# Editing a nanobody against a Phormidesmis toxin

The target is a toxin from Phormidesmis: MVSRCLLLKLSLTQQARSDLADIQAFTIERFGLEQWPIYQKRINDALLRLRSSPMIGKQVEGLPATYRRYHLGRPKGAHLVYYKTDASELLILRVVHDSRDQSGITW

The starting binder is a nanobody, numbered sequentially along its chain: QVQLQESGGGLVQAGGSLRLSCAVSGSISNFDIMGWYRQAPGKQREFVASIFGERITNYRDSVKGRFTISRDNAKNTVYLQMNSLKPEDTAVYYCNAQIYDSDGLLYPRKYWGQGTQVTVSS

Folding the sequences together gives this model.
């Protein structure tokens, strides 16, 4: 028996990569250069958890059931990770600050 | 091997302008993020500006409206146009480039230049 869920391919959309560049710039500007690697590790660890257990996020109201979101880092973190999965891939769609109006997020 | 070479620094009076350039040479040409950082004596290195791709820019609040980052991917070069310079802008300016591996992980490889001095006199 092969645990195919442990081998999901982790991918990021261009928008998610841009979101992360924005978070990097904000983190370094507000908290200093040394703080970005720390927060970056929290992001990476969360994405690996989502790859292993993609159902731990919440379904996003108004979107197909495959679209989910997950609070980053702590139970109430500063950012939301929007993602979806299929049989072979975990796709990270957006990483946005939790104070942002989610109704305006584009995919 | 990758090398980042800054140029364009120098001495300028307050209110003046400078344009920094950072040319990237070596085996990598398609960096995801390029940017500028600066360090004044006795202070920590701080973020100045970054550009993702060719269009998505971020700026430190204190330089917004005065500094403009731009990028020429054909020349593998990033620029920082610095207008309305203030003595507080005096620092060594460092070019930074980052590229994500094709496997999709969040740990980009990072490269730094050697720095170019900018001195703004009152």
């Amino acid at each position: 028996m092969v645990s195919r869920c442990l081998l999901l391919k982790l991918s990021l959309t261009q928008q998610a990569r841009s979101d992360l560049a924005d978070i990097q710039a904000f983190t370094i500007e507000r908290f200093g250069l040394e703080q970005w690697p720390i927060y970056q590790k929290r992001i990476n660890d969360a994405l690996l958890r989502l790859r292993s257990s993609p159902m731990i996020g919440k379904q996003v109201e108004g979107l197909p059931a495959t679209y989910r979101r997950y609070h980053l880092g702590r139970p109430k973190g500063a950012h939301l990770v929007y993602y979806k999965t299929d049989a072979s891939e975990l796709l990270i769609l957006r990483v946005v600050h939790d104070s942002r109006d989610q109704s305006g997020i584009t995919w | 091997q990758v090398q980042l070479q800054e140029s364009g620094g120098g001495l300028v009076q307050a209110g003046g302008s400078l344009r920094l350039s950072c040319a990237v040479s070596g085996s990598i040409s398609n960096f995801d993020i390029m940017g500028w950082y600066r360090q004044a004596p006795g202070k920590q290195r701080e973020f100045v500006a970054s550009i993702f791709g060719e269009r998505i820019t971020n700026y430190r609040d204190s330089v917004k409206g005065r500094f403009t980052i731009s990028r020429d991917n054909a020349k593998n070069t990033v620029y920082l146009q610095m207008n309305s310079l203030k003595p507080e802008d005096t620092a060594v300016y460092y070019c930074n480039a980052q590229i994500y591996d094709s496997d999709g992980l969040l740990y980009p490889r990072k490269y730094w230049g050697q720095g170019t001095q900018v001195t703004v006199s009152s």

Everything said here about structures and binding comes from computed predictions, not from measurements.

## Y107A

Binder residue Y107, in the CDR3 loop, rests against the target's Q40 and N44. Is a variant with alanine here going to bind worse?

Yes, worse, by the prediction, and the starting design remains the running best. The variant has no reliable placement on the target, which suggests that the ring provides support a methyl group cannot.

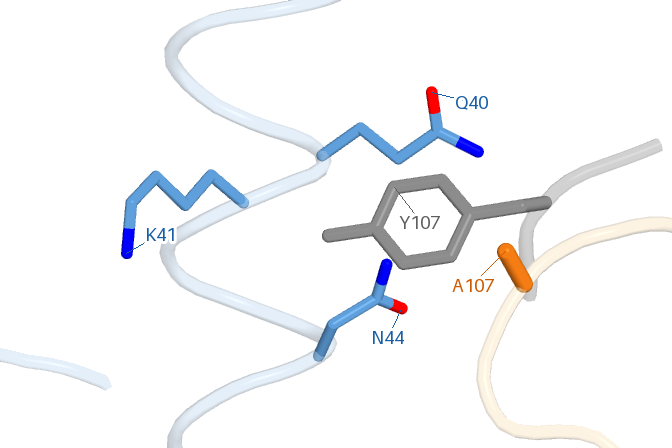
Y107A beside target Q40, K41 and N44, with the old side chain gray, the new one orange and target residues blue. Dashes in these pictures mark polar contacts in a single prediction; a bond that most other predictions lack is treated as absent in the text.

## L106T

The neighboring binder residue, L106, touches target N44 and L47 and makes a backbone hydrogen bond to Q40. Would threonine likely compromise the binder's hold?

Unlikely; the hold is predicted to tighten, and L106T joins the running best. Threonine keeps those contacts, reaches target L20 and hydrogen bonds to N44. Binder Y100 gains contact with target L20, and binder L105 with N44 and L48, while binder Y37 leaves target L33. A small side chain with a hydroxyl may suit this partly polar spot and let the loop settle closer.

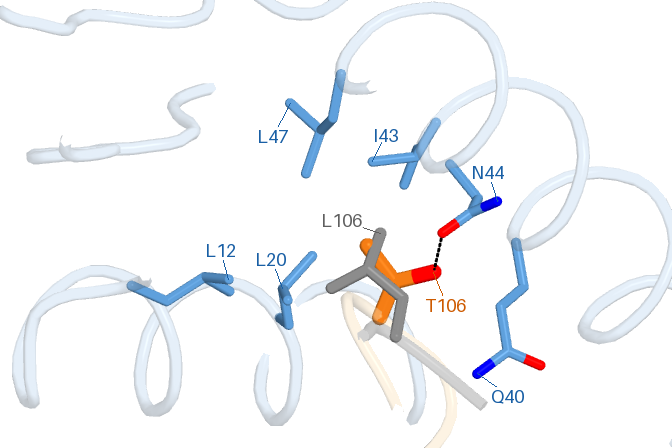
L106T among target L12, L20, Q40, I43, N44 and L47.

## N58T and Y100E

Binder N58, in CDR2, hydrogen bonds to target D22 and touches A25, while binder Y100 lies against target R17 and L20. What happens to affinity when they become threonine and glutamate?

Predicted affinity decreases sharply, and both edits are dropped. No dependable complex emerges. Threonine may fall short of D22, or glutamate may put a charge against nonpolar L20, but this step cannot separate the two.

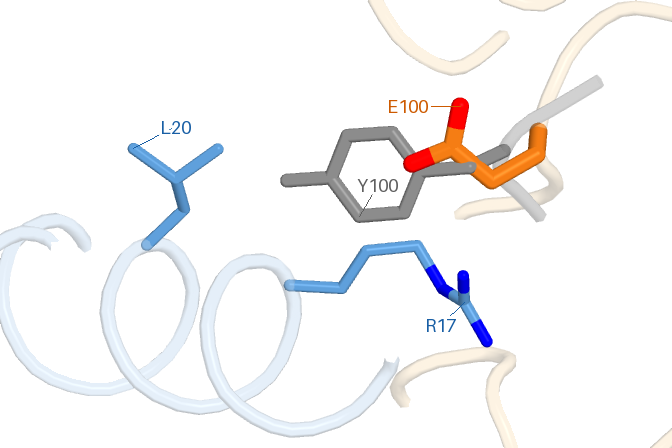
Y100E near target R17 and L20, with the variant laid onto the earlier design's pose.

## L105F and Y107F

Binder L105 nestles against target L10, N44 and L48, and binder Y107 against Q40 and N44. Is a variant with phenylalanine at both positions going to bind worse?

Yes, far worse in the prediction, so the running best stands. The variant's position on the target is uncertain. A rigid ring may fit poorly where leucine sits, the tyrosine hydroxyl may matter, or both.

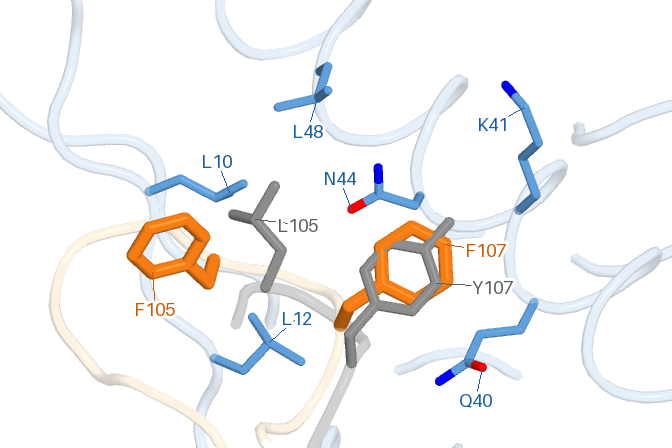
L105F and Y107F with target L10, L12, Q40, K41, N44 and L48.

## F52L and T106D

In CDR2, binder F52 covers target Q14, R17, S18 and A21. Binder T106 touches target L20 and L47 and hydrogen bonds to Q40 and N44. Would leucine at 52 and aspartate at 106 loosen the hold?

Yes, the predicted hold suffers badly, and neither edit is kept. Without a trustworthy structure, we can only suspect the loss of a broad ring against a helix, or the cost of burying a charge beside leucines.

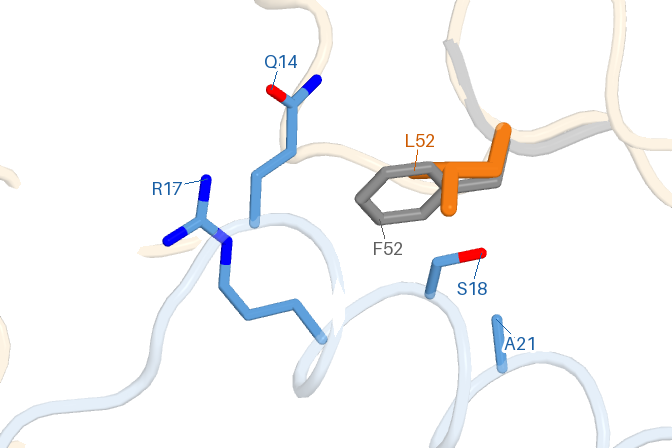
F52L against target Q14, R17, S18 and A21, with the variant superimposed on the earlier design's pose.

## I56Q

Binder I56, also in CDR2, only grazes target S18 and D22. How does glutamine here affect affinity?

Predicted affinity increases, and I56Q is carried forward. Glutamine settles against target S18 and hydrogen bonds to its side chain, its backbone and D22. The likely lesson is to match polarity: an amide offers these residues partners that a hydrocarbon cannot.

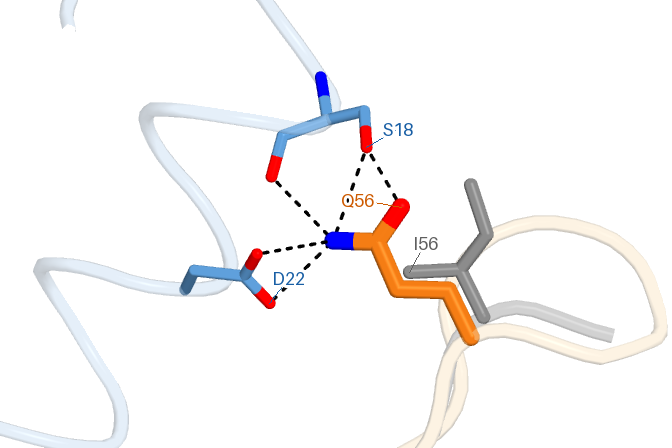
I56Q beside target S18 and D22.

## T106I and Y107R

Binder T106 hydrogen bonds to target N44 and Q40 and touches L20 and L47, while binder Y107 leans on Q40 and N44. Is a variant with isoleucine and arginine in their places going to bind worse?

Yes, it is predicted to bind worse, and it is set aside. Isoleucine adds contact with target L12 and I43, but bonds to N44 through the backbone instead of a hydroxyl. Arginine touches only Q40, and binder L105 loses target L10. The extra nonpolar contact apparently does not repay these losses, though either edit could be responsible.

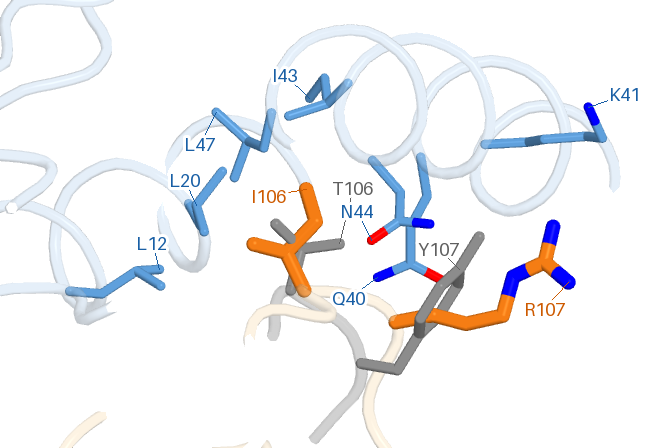
T106I and Y107R among target L12, L20, Q40, I43, N44 and L47.

## N58R

Binder N58 hydrogen bonds to target D22 and sits against A25. Would arginine, a positive residue near that aspartate, compromise the hold?

Yes, the modelled hold weakens, so N58 stays. Arginine lies along target A25 and F26 with no bond to D22, and binder Q56 is less snug against target S18. It is probably too long for the job: opposite charges form a salt bridge only where geometry allows.

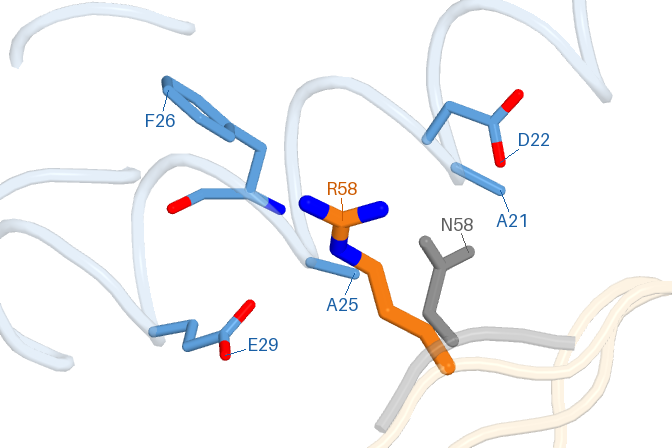
N58R with target A21, D22, A25, F26 and E29.

## I33V

In CDR1, binder I33 touches target A21. What does trimming it to valine do to affinity?

There is no discernible effect on predicted affinity, and the running best keeps I33. Valine just brushes A21, and binder Q98 loses its hydrogen bond to target Q24. Neither contact seems decisive here.

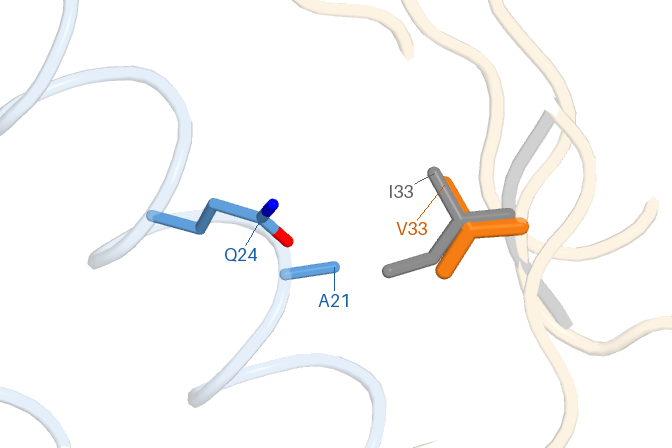
I33V near target A21 and Q24.

## Y100F and S102D

Binder Y100 rests on target R17 and L20, and binder S102 hardly reaches target L10. Is a variant with phenylalanine at 100 and aspartate at 102 going to bind worse?

No, better, the prediction says, and both edits enter the running best. Phenylalanine keeps the same partners, while aspartate skims target R17. Binder F47 gains contact with target E29 as binder R60 loses its salt bridge to it. Attraction between aspartate and R17 might help, but the contacts do not clearly explain the gain.

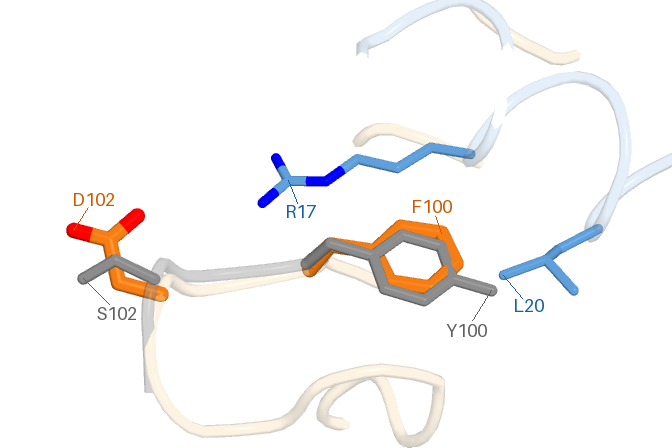
Y100F and S102D with target R17 and L20.

## L105G and Y107L

Binder L105 meets target L10, N44 and L48, and binder Y107 meets Q40 and N44. Would glycine at 105 and leucine at 107 weaken the hold?

Yes, a severe weakening is predicted, and the pair is discarded. Leucine at 107 still reaches Q40 and N44, but glycine makes no lasting contact. Binder T106 also fits less closely against target N44, and binder F47 leaves target E29. Removing the side chain at 105 plausibly uncovers a nonpolar patch and loosens the loop, although Y107L may share the blame.

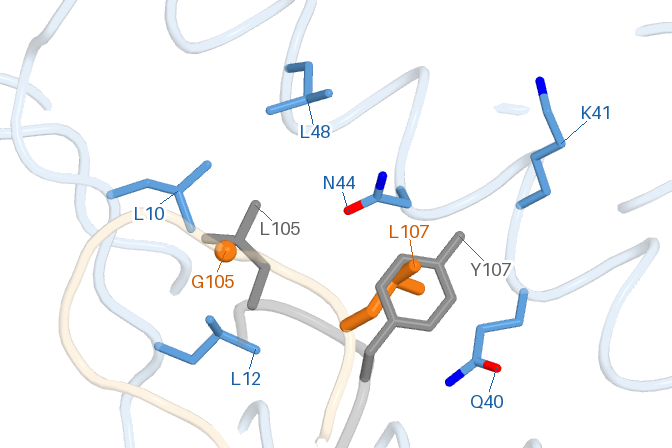
L105G and Y107L with target L10, L12, Q40, K41, N44 and L48.

## G53S and G104D

Neither G53 nor G104 of the binder consistently touches the target. How does affinity respond when they become serine and aspartate?

Computed affinity falls steeply, so both glycines stay. The new residues make no stable contact either, leaving the result unexplained by contacts. Perhaps one of these loops needs a backbone shape that only glycine adopts easily.

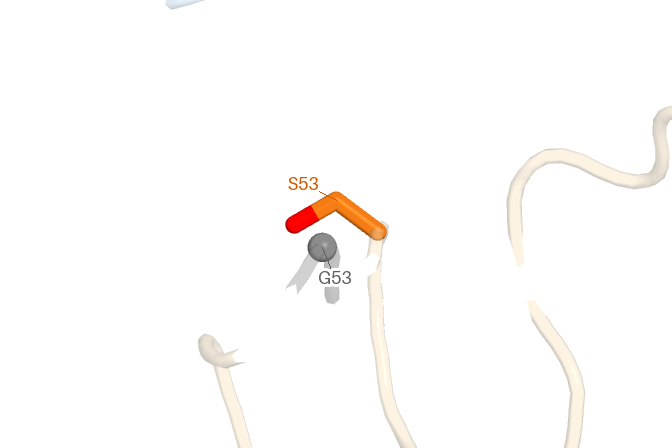
G53S, with no target residue close enough to be drawn.

## L105I

Binder L105, lying against target L10, N44 and L48, now becomes its isomer, isoleucine. Is this variant going to bind worse?

Yes, far worse, as modelled, and L105 is retained. Isoleucine fails to stay in touch with the target, and binder T106 loses target L20. Since size and greasiness hardly change, shape is the likely cause: isoleucine branches next to the backbone, leucine one carbon farther out.

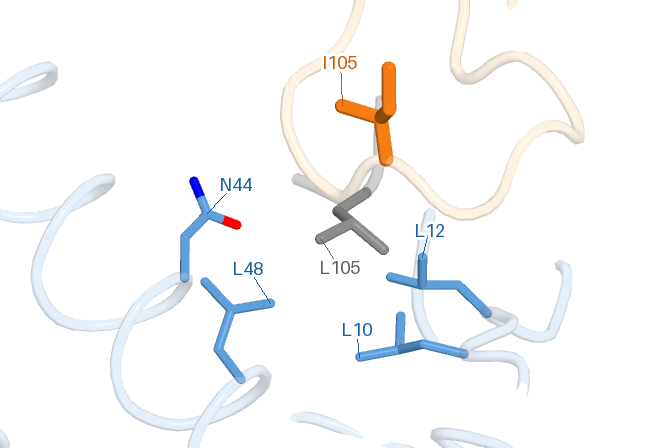
L105I with target L10, L12, N44 and L48.

## I33L and L105G

Binder I33 contacts target A21, and binder L105 spans target L10, N44 and L48. Would leucine at 33 and glycine at 105 compromise the hold?

Yes, the expected hold is much weaker, and the running best is unchanged. Leucine still meets A21, but glycine only grazes target L12 and R17. Binder F47, Q98 and F100 lose their respective links to target E29, Q24 and L20. Given the previous step, the missing L105 is the stronger suspect, though it is not tested alone here.

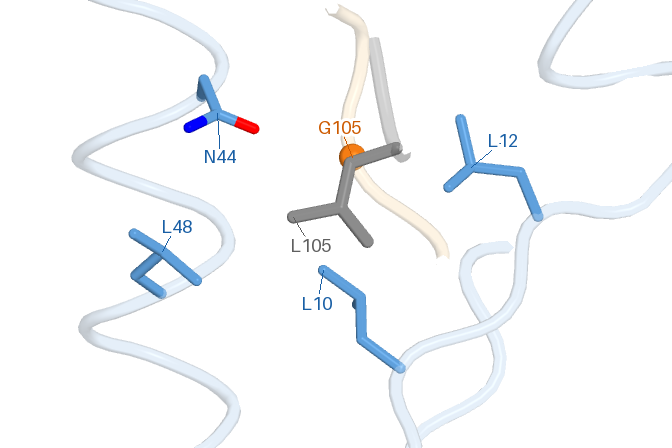
L105G with target L10, L12, N44 and L48.

## Q56H and T106W

Binder Q56 hydrogen bonds to target S18 and D22. Binder T106 touches target L20 and hydrogen bonds to N44 and, through the backbone, Q40. What do histidine at 56 and tryptophan at 106 do to affinity?

Predicted affinity increases, and both edits join the running best. Histidine rests against S18 and D22 but hydrogen bonds only to D22. Tryptophan spreads over target R17, L20, A21 and W36, hydrogen bonds to Q24, and makes backbone bonds to Q40 and N44. Binder I33 and F100 give up their contacts with A21, R17 and L20. The broad indole seems to take over that surface while offering a polar partner, but the credit belongs to the pair.

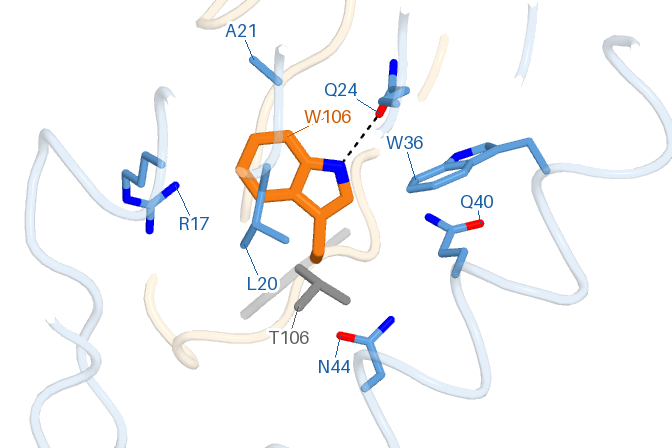
T106W among target R17, L20, A21, Q24, W36, Q40 and N44.

## Y107L

Binder Y107, now beside W106, still leans on target Q40 and N44. Is a variant with leucine here going to bind worse?

Yes, predicted binding is worse, and the tyrosine stays. Leucine touches only N44. Binder L105 loses target N44, and binder W106 loses R17 and A21, although binder I33, Y37 and F100 regain target A21, L33 and R17, respectively. The tyrosine probably helps to seat its neighbors as well as making its own contacts.

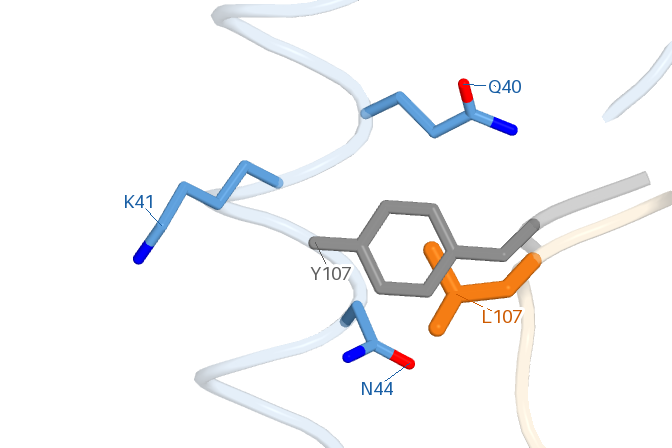
Y107L beside target Q40, K41 and N44.

## What this target wants from a binder

The best design overall carries I56H, Y100F, S102D and L106W, and is predicted to bind far better than the start, with a confidently modelled interface.

Its sequence is: QVQLQESGGGLVQAGGSLRLSCAVSGSISNFDIMGWYRQAPGKQREFVASIFGERHTNYRDSVKGRFTISRDNAKNTVYLQMNSLKPEDTAVYYCNAQIFDDDGLWYPRKYWGQGTQVTVSS

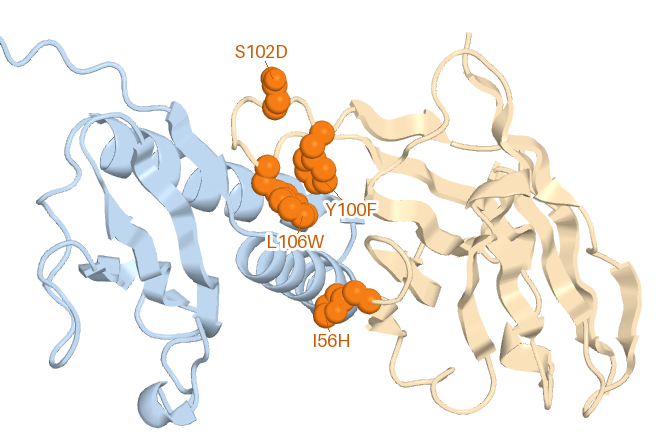
The whole final complex, with the target pale blue, the binder pale orange and side chains that differ from the start as orange spheres.

The predictions favor a binder that lays CDR3 positions 105 to 107 against the target's helices. They favor leucine at 105, against target L10, N44 and L48, and tyrosine at 107, against Q40 and N44. Position 106 appears to suit an uncharged side chain that combines nonpolar contact with a hydrogen bond, whether threonine or, alongside H56, tryptophan.

In CDR2, the favored designs offer target D22 hydrogen bonds from glutamine or histidine at 56 and asparagine at 58, and keep the ring of binder F52 against the same helix. Binder framework residues Y37, R45, F47 and W112 cover the target's A25, I28, E29 and L33, though no step tests them.

The predictions argue against isoleucine at 105, alanine or leucine at 107, and arginine at 58. From paired edits, and so less certainly, they also discourage glycine or phenylalanine at 105, acidic residues at 100 or 106, and replacing the loop glycines at 53 and 104 together.